Designing a minibinder against a hemerythrin-like protein

The target is a hemerythrin-like domain-containing protein from a Gammaproteobacteria bacterium, with this sequence: MSDFFVVDPAQVPSIAVASMDATHHEEIEVVNEIGRLIKAGQAGKLDREALQAKLDEWIEHTRRHFAHENRLMEEANFAAYGVHSHEHTMVLARLELACKAWQTTGDLDALADYVLVHWPEWFRGHVASMDTMTALYLSRQGVE

The site combines a loop with neighboring helices. The starting binder is a helical chain of 64 residues: MDEDIKKLLRMLKEAVDKADDAVRKIINGDSDDEEENLDQVFQYAIAIMMLKYMIIRLIKRLLQ

All structures and effects on binding here come from computation, not measurement. Each variant is compared with the template, the best design so far. Residues numbered 77 or higher belong to the target, and all others named belong to the binder. Substitutions fall in the binder's second helix unless noted.

What does changing tyrosine 44 to phenylalanine and alanine 47 to glycine do to binding? It is predicted to weaken it greatly. The original residues touch the target loop at Ala79 and Ala80, and the variant cannot be placed reliably. Glycine may loosen the helix and leave a gap.

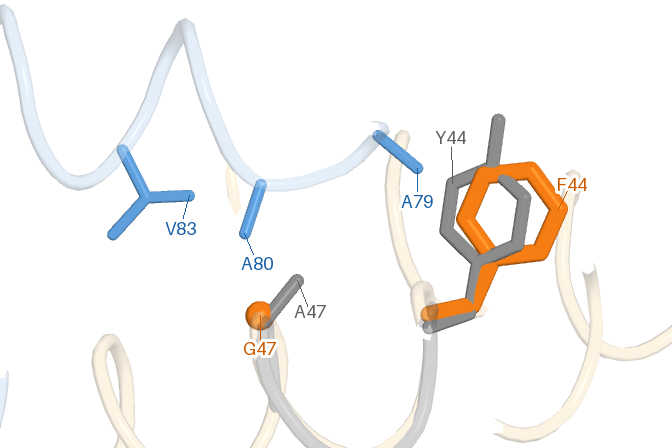
Phe44 and Gly47 near target Ala79 and Ala80, with old side chains gray, new ones orange and target residues blue. The close-ups each come from a single predicted structure, whose polar contacts are dashed; a bond that most other predictions lack is treated as absent in the text.

Estimate whether methionine 11 to proline with leucine 51 to arginine improves, impairs or maintains binding. It likely impairs it. Position 11, in the first helix, loses Val83 and His86, while Arg51 still meets Val83. Proline may distort the helix, and a charge is a poor match for valine.

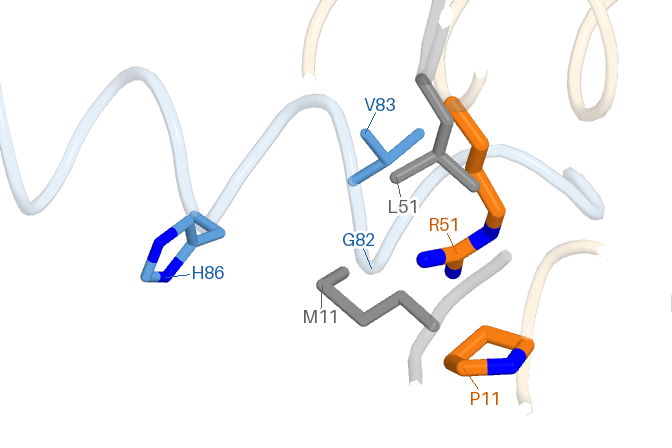
Pro11 and Arg51 near target Val83 and His86.

Is the variant with glutamine 43 to serine and isoleucine 46 to leucine predicted to bind better? No, it is predicted worse. Leu46 adds Tyr137 to its contacts. Ser43 keeps the hydrogen bond to the Ala79 backbone but loses the one to Tyr137 and the contact with Phe78, perhaps because it is too short.

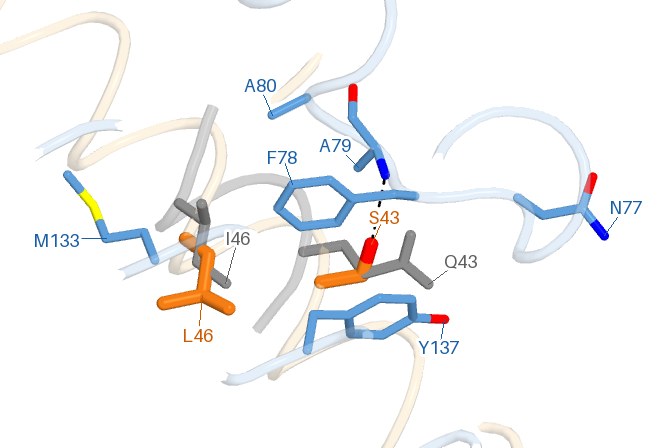
Ser43 and Leu46 with target Phe78, Ala79 and Tyr137.

What do glutamine 43 to serine and methionine 54 to arginine do together? They sharply weaken predicted binding. Serine again drops the Tyr137 hydrogen bond, and Arg54 gives up Met130, only grazing the target. The binder's Arg57 also loses its salt bridge to Glu87, suggesting that this end of the helix is disturbed.

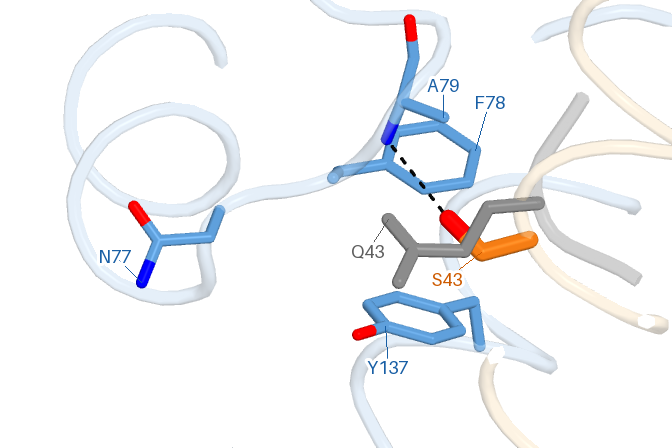
Ser43 with target Ala79 and Tyr137.

Estimate the effect of tyrosine 44 to arginine with methionine 50 to isoleucine. Binding is likely much impaired. Tyr44 touches Ala79, and Met50 lies against Phe78, Ala80, Val83 and Met130. The variant has no dependable placement, so contacts cannot show which substitution matters.

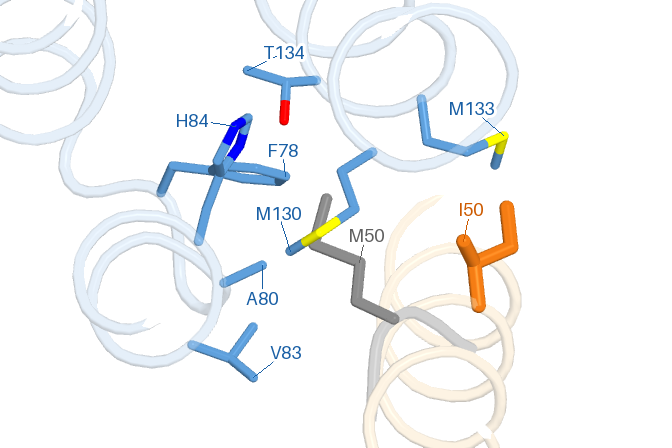
Ile50 overlaid on the template's pose near target Phe78 and Met130.

Is the variant with methionine 11 to threonine and methionine 54 to lysine the better binder? No, it is predicted comparable. Thr11 loses His86 and only brushes Val83. Lys54 keeps Met130 and forms a salt bridge with Glu87, which may offset that loss.

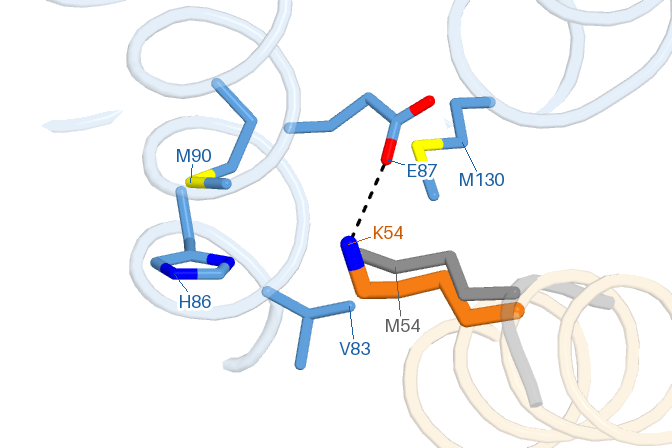
Lys54 with target Glu87 and Met130.

What happens with leucine 51 to isoleucine and arginine 57 to valine? Predicted binding weakens. Ile51 still touches Val83, but short, uncharged valine cannot keep the salt bridge to Glu87, the likelier cause.

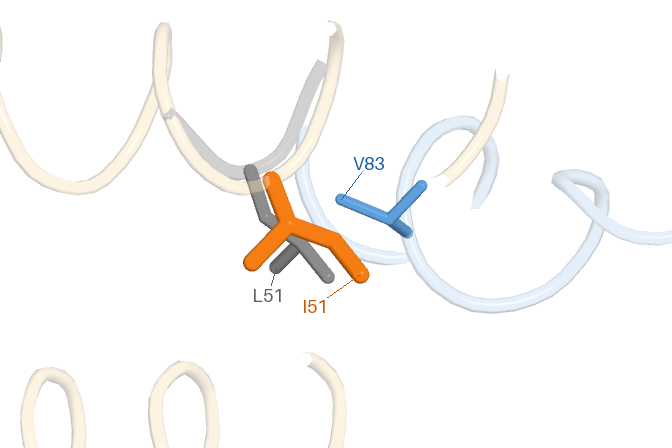
Ile51 beside target Val83.

Estimate how glutamine 43 to arginine with isoleucine 46 to leucine affects binding. It likely impairs it severely, and no trustworthy complex emerges. Gln43 bridges the Ala79 backbone and Tyr137, beside Ile46 on Phe78 and Met133. Arginine may be too long for that space.

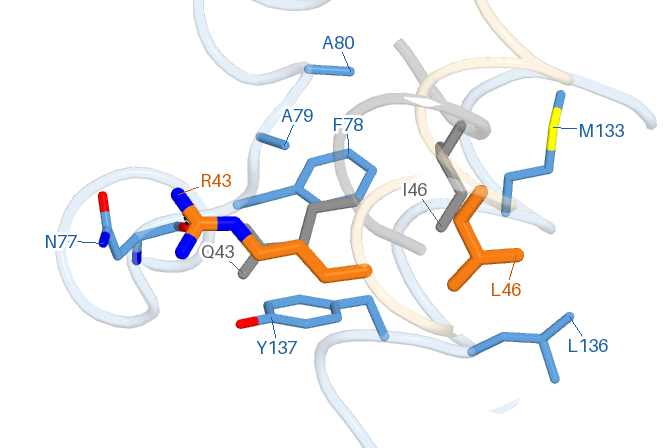
Arg43 and Leu46 near target Phe78, Met133 and Tyr137.

Is the variant with glutamine 43 to aspartate and methionine 54 to asparagine predicted to bind better? No, far worse, with its position left uncertain. Aspartate lacks glutamine's hydrogen bond donor, and asparagine probably cannot replace methionine's nonpolar contact with Met130.

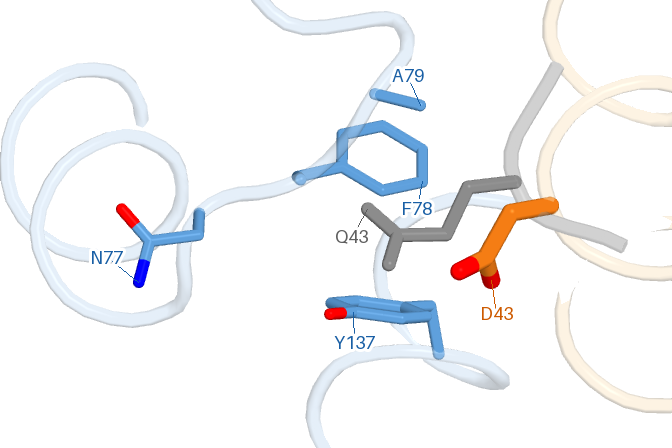
Asp43 near target Ala79 and Tyr137.

What do glutamine 43 to asparagine and alanine 47 to leucine do to binding? They are predicted to strengthen it. Asn43 keeps glutamine's hydrogen bonds and adds one to the Asn77 backbone. Leu47 covers Ala79 as well as Ala80, and the binder's Asp39 gains a salt bridge to Arg140. Either substitution may tighten the fit along the loop. This variant becomes the template.

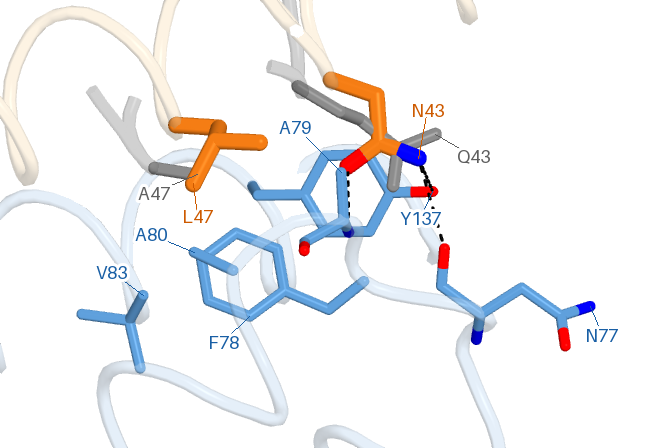
Asn43 and Leu47 with target Asn77, Ala79, Ala80 and Tyr137.

Estimate whether methionine 49 to leucine with methionine 50 to isoleucine improves, impairs or maintains binding. It likely impairs it greatly. Met49 touches Met133, and Met50 spans a patch including Phe78, Val83 and Met130. The variant cannot be positioned with confidence, although both replacements are nonpolar.

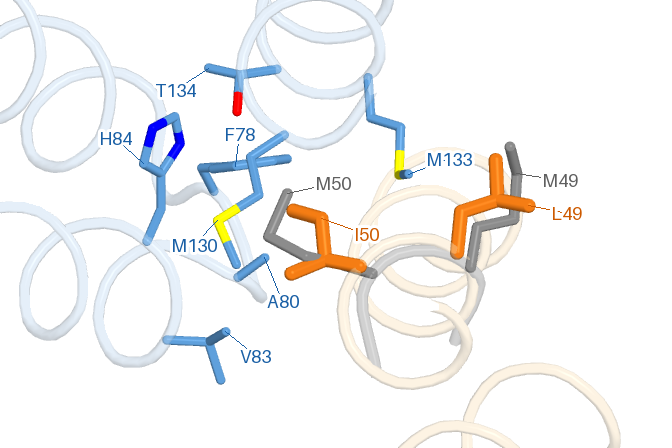
Leu49 and Ile50 overlaid on the template's pose near target Met130 and Met133.

Is the variant with asparagine 43 to aspartate and leucine 51 to glutamate the better binder? No, it is predicted far worse and finds no reliable fit. Leu51 only skims Val83, whereas Asn43 bonds to the loop backbone. Aspartate there may set a negative charge against backbone oxygens.

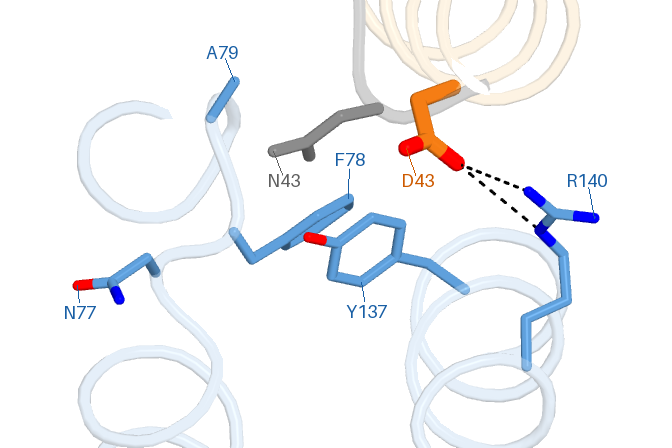
Asp43 near target Asn77, Ala79 and Tyr137.

What does changing both asparagine 43 and isoleucine 46 to tryptophan do? It greatly weakens predicted binding, leaving the complex unresolved. Both original residues sit against Phe78, where two large rings probably cannot fit, and the amide's hydrogen bonding is sacrificed.

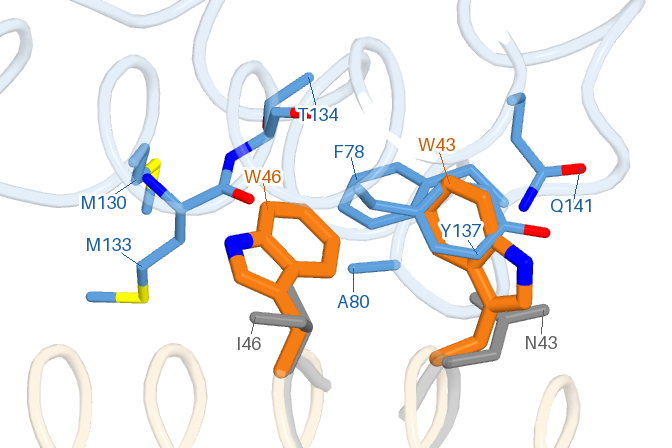
Trp43 and Trp46 overlaid on the template's pose near target Phe78 and Tyr137.

Estimate the effect of tyrosine 44 to leucine with isoleucine 46 to leucine. Binding likely improves. Leu44 has only a faint contact with Ala79, but Leu46 keeps Phe78 and Met133 and reaches Tyr137. The binder's Asp39 gains hydrogen bonds to Tyr137 and Gln141. Leu46 also appears in two weaker variants, so its value may depend on its neighbors. This pair joins the template.

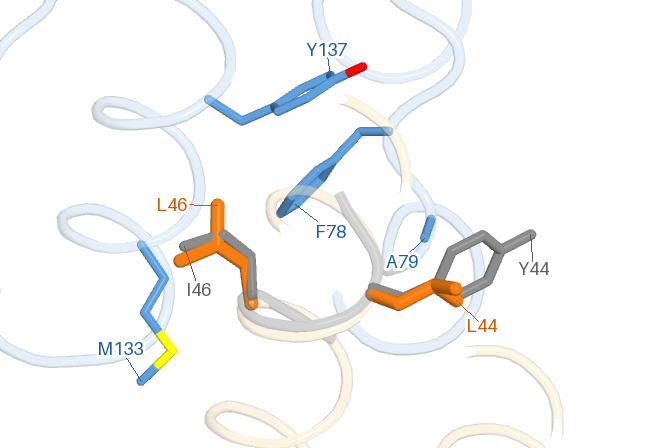
Leu44 and Leu46 with target Phe78, Ala79, Met133 and Tyr137.

Is the variant with phenylalanine 42 to asparagine and leucine 47 to isoleucine predicted to bind better? No, far worse, and its placement is unreliable. Phe42 lies across Leu136, Tyr137 and Arg140, a surface that small, polar asparagine probably cannot cover. Isoleucine may also fit Ala79 and Ala80 less well.

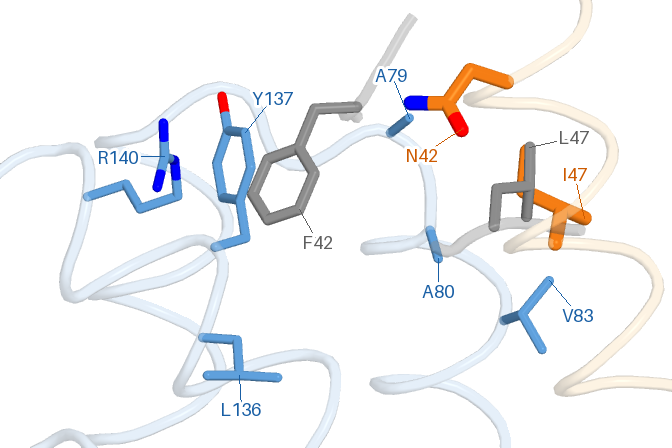
Asn42 and Ile47 near target Ala79, Ala80, Leu136 and Tyr137.

What do methionine 49 to leucine and methionine 50 to isoleucine do on the current template? They strengthen predicted binding and are carried forward. Leu49 keeps Met133. Ile50 retains Phe78, Met130 and Met133 but releases Ala80, Val83 and His84, while Leu46 gains Leu136. This same pair fares badly before leucines 44 and 46 are present, so its effect appears to depend on them. The contacts do not fully explain the reversal.

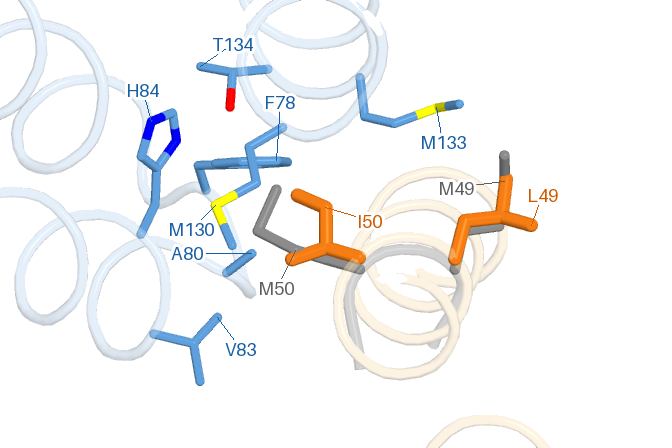
Leu49 and Ile50 with target Phe78, Met130 and Met133.

Estimate how aspartate 4 to glutamate with leucine 51 to serine affects binding. It likely impairs it heavily. Glu4, in the first helix, newly brushes His86 and Met90, and position 51 stays marginal at Val83. The binder's Asp39 loses Tyr137 and Gln141, hinting at a shifted pose, but the local contacts explain little.

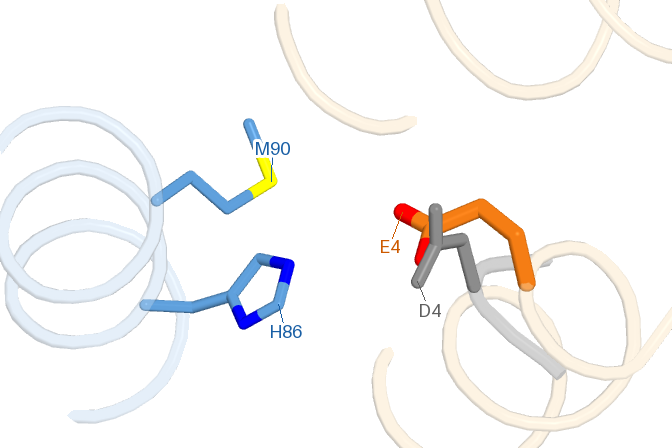
Glu4 near target His86 and Met90, with the old binder overlaid on the new pose.

Is the variant with leucine 8 to asparagine and arginine 57 to glutamate the better binder? No, it is predicted far worse, with no credible placement. Glu57 replaces the salt bridge partner of Glu87 with a like charge. Leu8, in the first helix, makes no lasting target contact but may support the binder's fold.

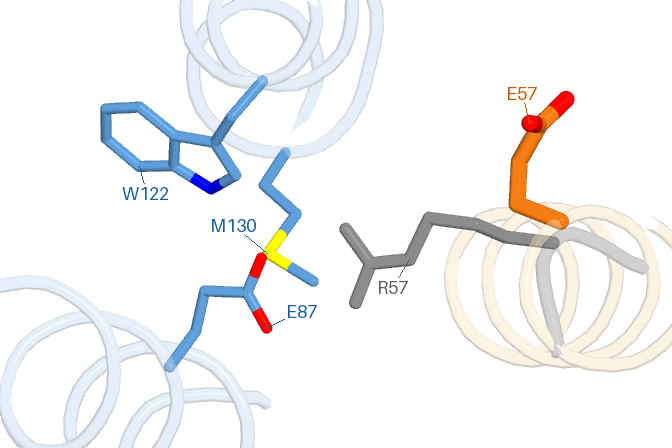
Glu57 overlaid on the template's pose near target Glu87.

The best design carries Asn43, Leu44, Leu46, Leu47, Leu49 and Ile50. It has a confidently modelled interface and is predicted to bind far better than the start: MDEDIKKLLRMLKEAVDKADDAVRKIINGDSDDEEENLDQVFNLALLILILKYMIIRLIKRLLQ

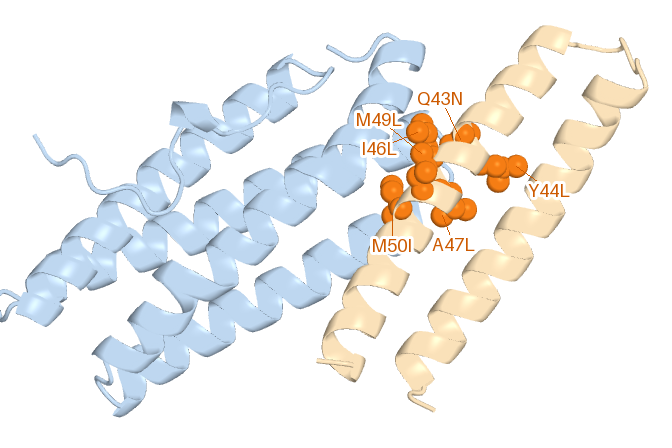
The final complex, with the target pale blue, the binder pale orange and side chains that differ from the start as orange spheres.

The predictions favor a nonpolar helix face with polar anchors. Phe42, Leu46, Leu49, Ile50, Tyr53 and Met54 together cover the target's Phe78, Met130, Met133, Leu136 and Tyr137, while Leu47 covers Ala79 and Ala80. Position 43 suits a neutral amide that bonds to both the loop backbone and Tyr137. An acid at 39 pairs with Arg140, and arginine at 57 with Glu87.

They disfavor serine or charge at 43, tryptophans at 43 and 46, a small polar residue at 42, helix-breaking residues and loss of the positive charge at 57. Because all substitutions come in pairs, these individual preferences are inferences, and those at 49 and 50 depend on the surrounding residues.